The target is coatomer subunit zeta from Aphanomyces.

Target sequence: MLHSAVVTTDKANVLLARYFLPLTTESKRIFEQALFKAVTWSALASVTDDAADAHLVVCDGQFVVYRKFGDLVWFLAGSGEYDELICHDTLTTLLSVSAVHMEKKYTEASFLANHSKILVSLDEMVFQGHLDNNDVQSILQMTKLKAYPPKA

Starting minibinder: SPRRVAELTVEEDAQDGTLRRSLRPDPDAPPIPIPLGRVPPAAWDGLPLALARRAIEALGVDEVRVIVRRRERDGAVRVATLRVYRQ

This is the structural model for those sequences.
């Protein structure tokens, strides 16, 4: 299943954490602490010369694929039939959709301004841990039709 | 000191059930085929990562760049390049 999508700064400050199945707050905290410990952060800093690279770790029995764009680090976690390759493809789709929402501006400010659209797109892609929609154009169209106001 | 990098290629073909693997111990080395027994498609999940970890241990490299290519039963092709680091 797909477990989560997480977006952070390069200092591991969490900007978004979408868990596709219910978890306790403590379980989420434990996973995030273990994940950020497993990340080779120095390789991400040196990757400013090659922002297209993807990285792979195992955390809590899950494949976690992650990529850095500008100041932001994007993580996608899956297990079972959602292996390294499917997780990579899912993350690639999420980044392509989010790039449209953020107008290819990968700053923290641009992400926060578009946070609601990115969440709506994630909920179009993944239903109860299963990948239902992995088509960039379809996700963007469905996100426009579901114009949700930001929640307070 | 220079970062030592190996390259692992994994090719998975679900149409004919074939699996090919090769390892370059460094970028300039010729690829060495990995002689494994038959691995059914149901056991392909996590195999690229497991092979990358074994290569790190055996070669003492800092990183393995894993190139995965999968052809699905419907003919769709998926490709990923994934970097795996020594702990």

All structures and binding outcomes here were predicted by computation, and none was measured.

The first trial, D45S, replaced a binder loop aspartate that sat close to the target's D83. The prediction marked the swap as strongly affinity-enhancing, and it became the running best. Serine made a hydrogen bond to the backbone of target G80, so the gain probably came from trading repulsion between two acids for a small, favorable polar contact.

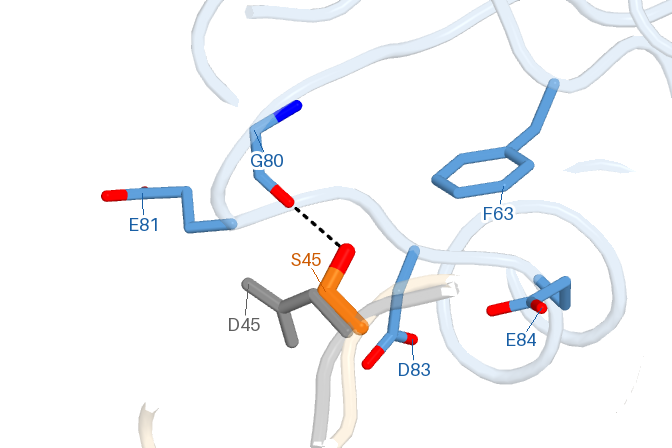
D45S near target G80, D83 and E84, with the old side chain gray, the new one orange and target residues blue. The close-ups each come from a single predicted structure, whose polar contacts are dashed; the discussion ignores those that don't recur across predictions.

R70M changed a binder strand arginine that formed a salt bridge with target D83 and leaned on target L85. In the model, this seemed to hurt binding badly. Methionine still met L85 but had no charge to offer D83, the likely cause of the drop. Binder P48 also lost contact with target E84.

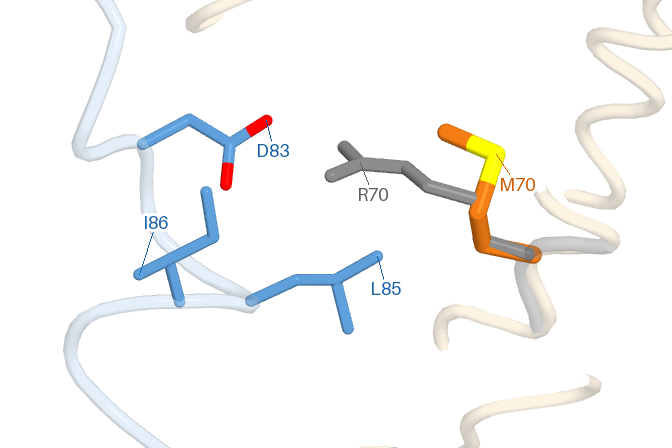
R70M beside target D83, L85 and I86.

Next came A80Y, at an alanine in the binder's fourth strand that rested against target H88. Its predicted affinity came out far behind the running best. The variant could not be placed reliably on the target, perhaps because a tyrosine ring needs much more room than a methyl group.

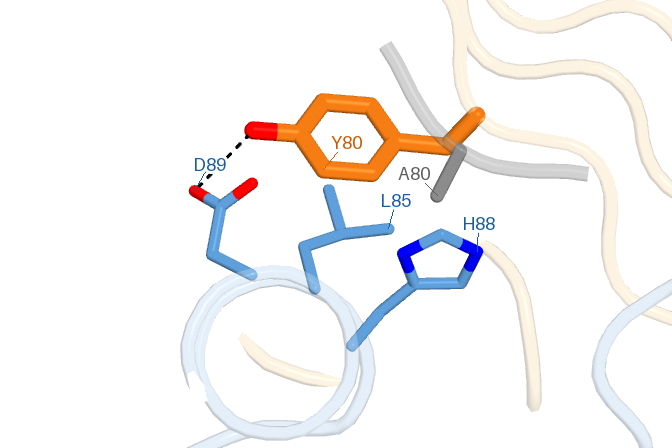
A80Y near target L85, H88 and D89.

R65Q/V84M altered two binder strand residues: R65 paired with the charge of target D53, and V84 lay against target L56. Introducing both sharply lowered the computed affinity. Each new side chain only grazed its partner, and binder G46 and L49 lost their backbone hydrogen bonds to target E84. Either the missing charge or a poorer nonpolar fit could have been responsible.

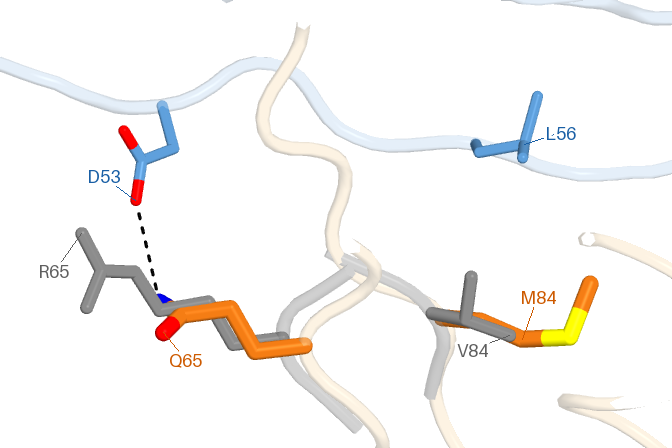
R65Q/V84M with target D53 and L56.

R70E/Q87W reversed the charge of the arginine facing target D83 and L85, and enlarged the binder's last residue, which brushed target A38 and V57. Given these swaps, the model expected greatly diminished binding. No convincing complex emerged. Repulsion between the new glutamate and D83 is plausible, though the tryptophan may have contributed.

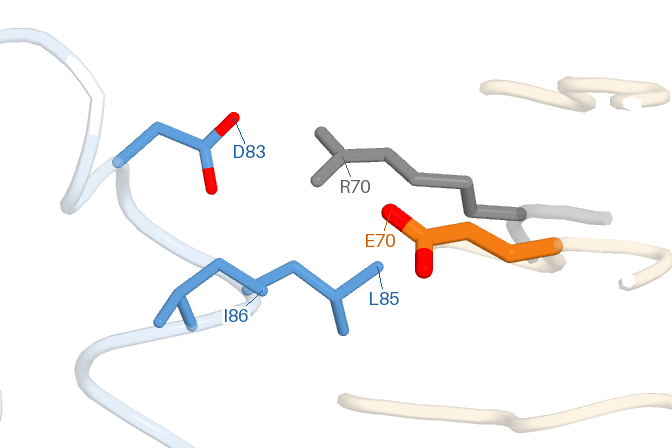
R70E laid onto the earlier design's pose, near target D83, L85 and I86.

G46R added a long side chain to a binder loop glycine whose backbone hydrogen-bonded to target E84. The swap was predicted to be strongly affinity-reducing. Arginine found no lasting partner, and both this position and binder L49 lost their backbone bonds to E84. Glycine may have allowed a loop shape that presented those backbone groups to the acid.

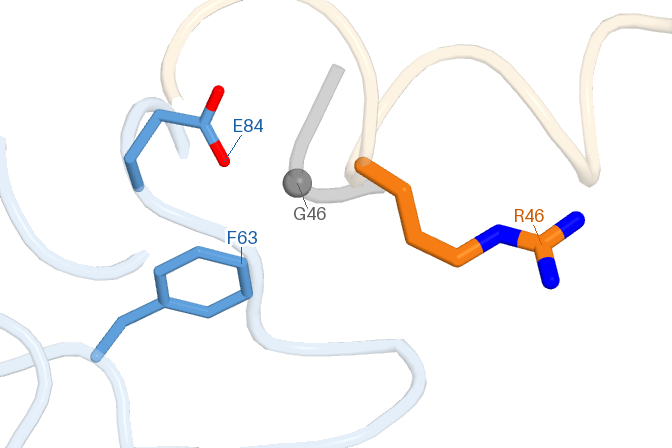
G46R near target F63 and E84.

R83D changed a binder residue that lay against target D53 and H55 while pairing, backbone to backbone, with target A54 and L56. It appeared to do serious harm to modelled binding. With no dependable bound structure, the cause is uncertain, but an acid beside D53 could have repelled it and unsettled the strand pairing.

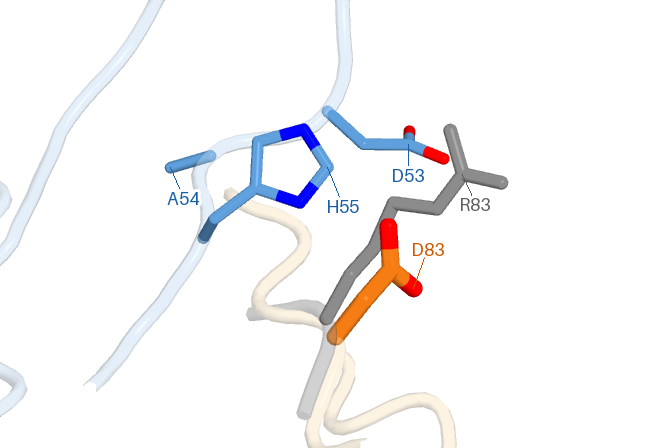
R83D alongside target D53, A54 and H55.

A80S/Y85V replaced the alanine at target H88 along with a binder tyrosine that touched target T40 and A43 and hydrogen-bonded to target H55. Set against the running best, its predicted affinity fell far short. The model settled on no clear placement, leaving no contacts to show which swap mattered.

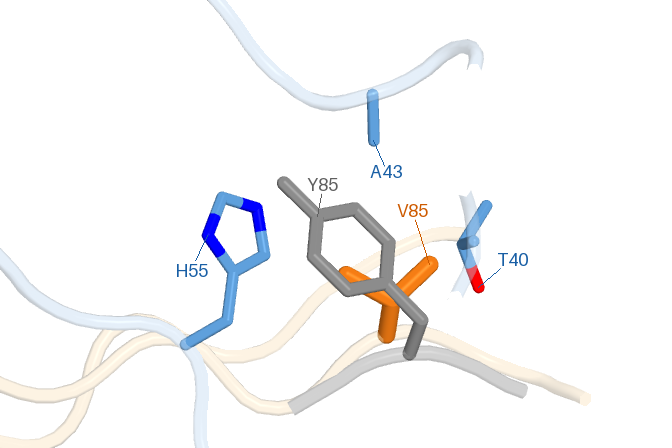
The Y85V swap near target T40, A43 and H55.

A80S was then tried alone, adding just a hydroxyl to the side chain facing target H88. This greatly lowered the expected affinity. Serine hydrogen-bonded to H88 and touched target L85, but binder S45, L49 and Y85 all lost hydrogen bonds to the target. Accommodating the hydroxyl may have shifted the binder, and this swap could account for the previous result without any harm from Y85V.

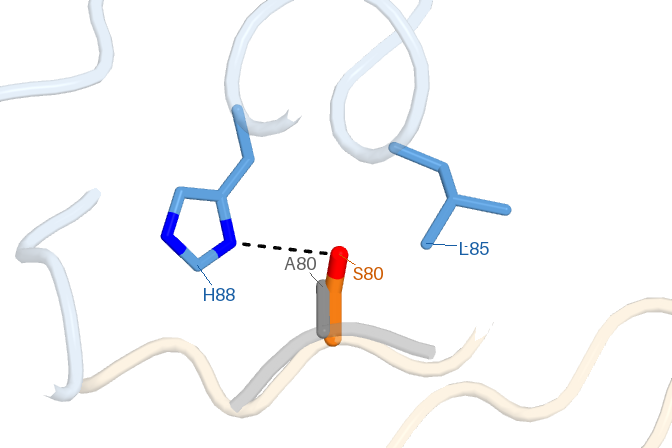
A80S beside target L85 and H88.

V66L/Y85E combined a swap at a binder strand valine, which had no consistent target contact, with one at the tyrosine against target T40, A43 and H55. The model expected improved binding, and both joined D45S in the running best. Leucine just reached target L56, glutamate kept the hydrogen bond to H55, and binder A80 and L82 gained contacts with target L85 and A54, respectively. The strand may have seated more closely, though neither swap can take sole credit.

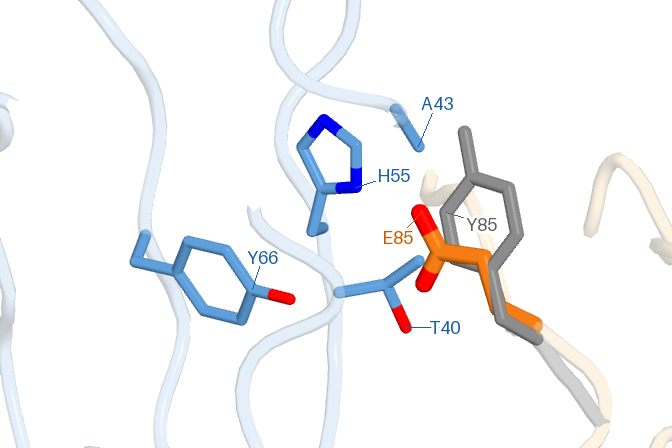
The Y85E swap among target T40, A43, H55 and Y66.

L82F enlarged a binder leucine nestled among target A54, L56, V65, E84 and H88. The computed verdict was affinity-reducing. Phenylalanine kept all those partners except A54, but binder L49, A80 and V84 lost contact with target F63, L85 and L56, respectively. The rigid ring probably fitted at its neighbors' expense.

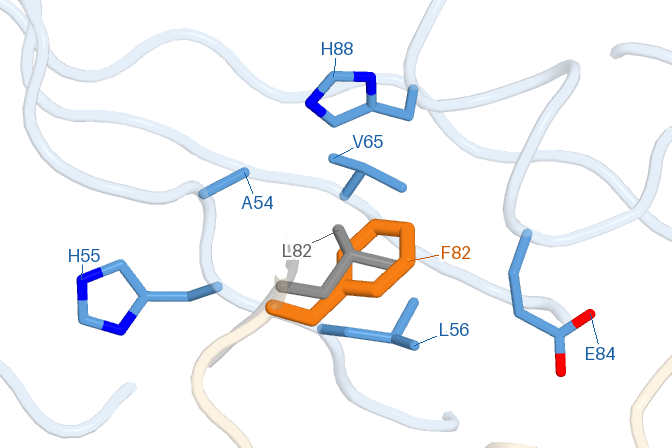
L82F among target A54, L56, V65, E84 and H88.

V79T changed a binder strand valine that only skimmed target H88 and D89. It seemed not to matter for predicted binding and was not kept. Threonine made similarly faint contacts, also with target L85, suggesting that this peripheral position could take a polar group of similar shape.

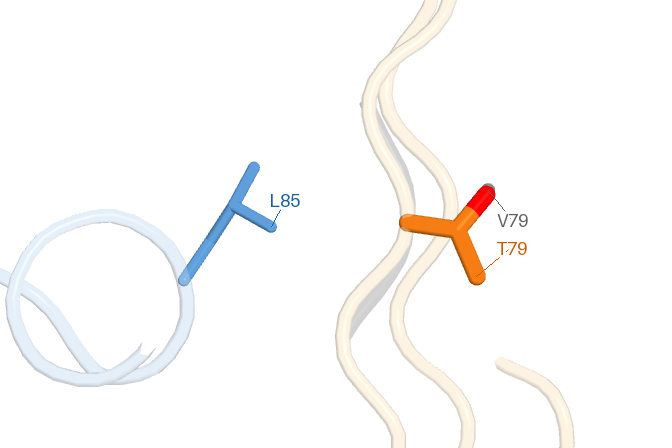
V79T near target L85.

R83L replaced the arginine lying on target D53 and H55, which by now also hydrogen-bonded to the backbone of target A43. Its computed affinity came out about even, so the running best stood. Leucine preserved the packing and the backbone pairing with target A54 and L56. A positive charge was apparently dispensable, which suggests that R83D suffered from what aspartate introduced.

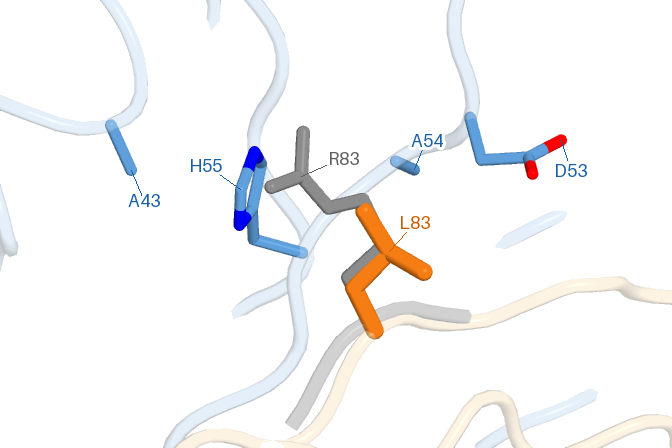
R83L with target A43, D53, A54 and H55.

R65A/L82D removed the arginine bridging to target D53 and put an acid in place of the leucine tucked against target L56, V65 and E84. Together the swaps cut predicted affinity steeply. No trustworthy binding arrangement remained. Burying a charge among nonpolar groups and near E84 was probably costly, but its effect cannot be separated from losing the salt bridge.

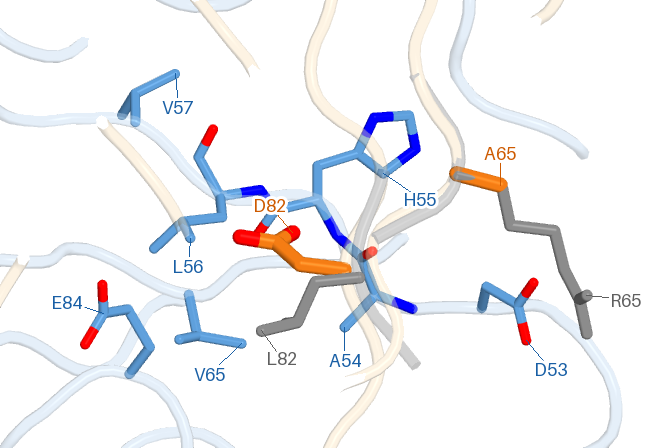
R65A/L82D laid onto the earlier design's pose, near target D53, L56, V65 and E84.

R21A trimmed an arginine in the binder's second strand that had no regular contact with the target. The model anticipated better binding, and the swap entered the running best. Alanine made no steady contact either, and the only new feature was binder E12 approaching the like-charged target D83. The contacts do not explain this gain.

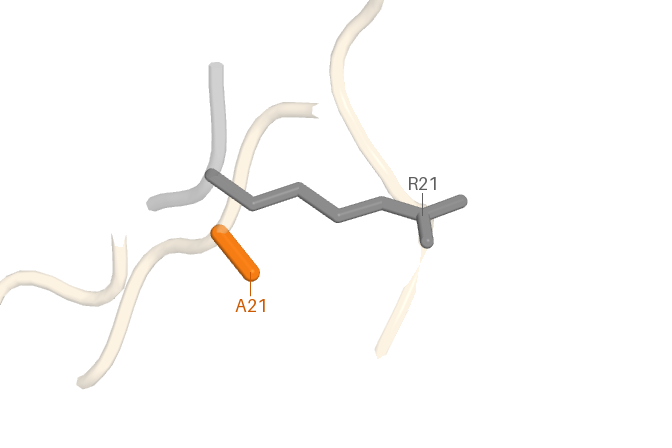
R21A, with no target residue close enough to draw.

E85S shortened the binder glutamate that touched target T40 and hydrogen-bonded to target H55. It was predicted to be roughly affinity-neutral and was not carried forward. Serine lost the bond and hardly reached T40, so these contacts probably contributed little.

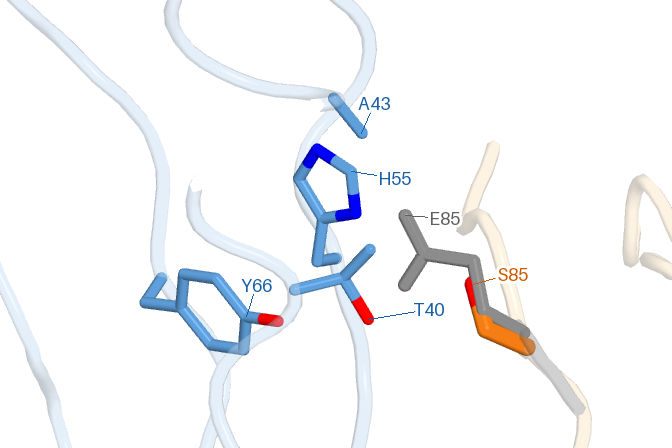
E85S near target T40, A43, H55 and Y66.

L47P/R53Y changed two residues of the binder's first helix, in light contact with target E84 and V58, respectively. The pair appeared to make little difference to modelled binding, leaving the running best in place. Proline still grazed E84, while tyrosine settled against V58 and hydrogen-bonded to its backbone. Those contacts may have been worth little, or the swaps may have offset each other.

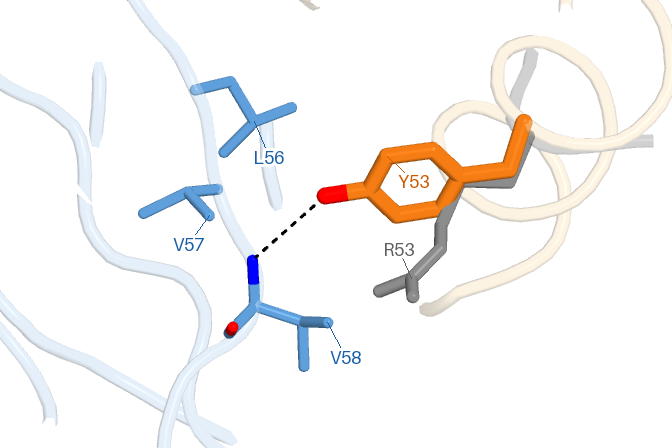
The R53Y swap beside target L56, V57 and V58.

A80T put a branched, polar side chain where the binder's alanine met target L85 and H88. Its predicted affinity trailed the running best by a wide margin. Threonine kept both contacts, but binder L49, R78 and L82 lost packing against target E84, L85 and V65, respectively. Taken with serine and tyrosine, this suggests a snug site with little room beyond a methyl group.

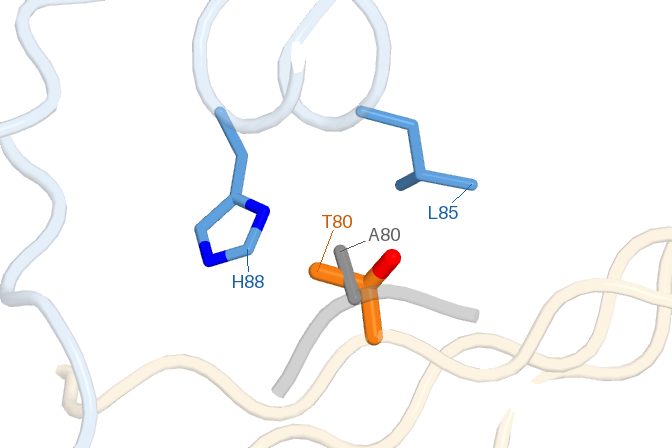
A80T against target L85 and H88.

R70Y/L82F placed aromatic rings at the arginine serving target D83 and L85 and at the leucine beside target A54, L56 and V65. Introducing them lowered the expected affinity. Tyrosine retained L85 without the salt bridge, phenylalanine again lost A54, and binder S45 and L49 let go of target G80 and F63, respectively. L82F had already fared worse alone, so the tyrosine's share is unclear.

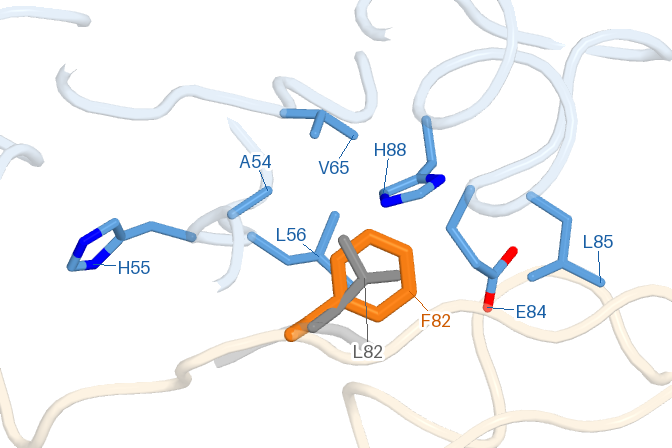
The L82F swap of R70Y/L82F among target A54, L56, V65, E84 and H88.

The best design overall carried R21A/D45S/V66L/Y85E and was predicted to bind far better than the start.

Final sequence: SPRRVAELTVEEDAQDGTLRASLRPDPDAPPIPIPLGRVPPAAWSGLPLALARRAIEALGVDEVRLIVRRRERDGAVRVATLRVERQ

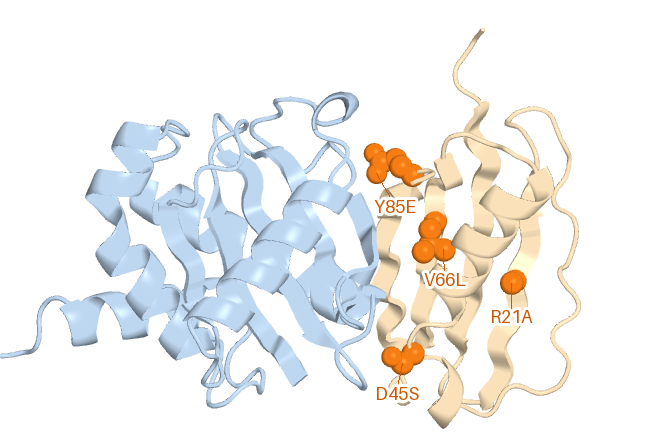
The whole final complex, with the target pale blue, the binder pale orange and side chains that differ from the start as orange spheres.

For this target, the predictions favor a binder strand that pairs with the backbone of target A54 and L56 and carries closely fitting nonpolar side chains: alanine at binder position 80 and leucine at 82, supported by binder V84 and L49. Around that core, they favor arginine at binder position 70 to meet target D83, a small neutral hydrogen-bonding residue such as serine at 45, and glycine at 46 to present backbone to target E84. Binder R65 and R78 formed salt bridges with target D53 and D89, though neither was tested alone.

There was more freedom at binder position 83, which took arginine or leucine, at 85, which took glutamate or serine, and at 79, which took valine or threonine. The predictions argue against anything larger or more polar than alanine at 80, a ring or probably a charge at 82, and acids at 45, 83 and probably 70, where they would face the target's own aspartates.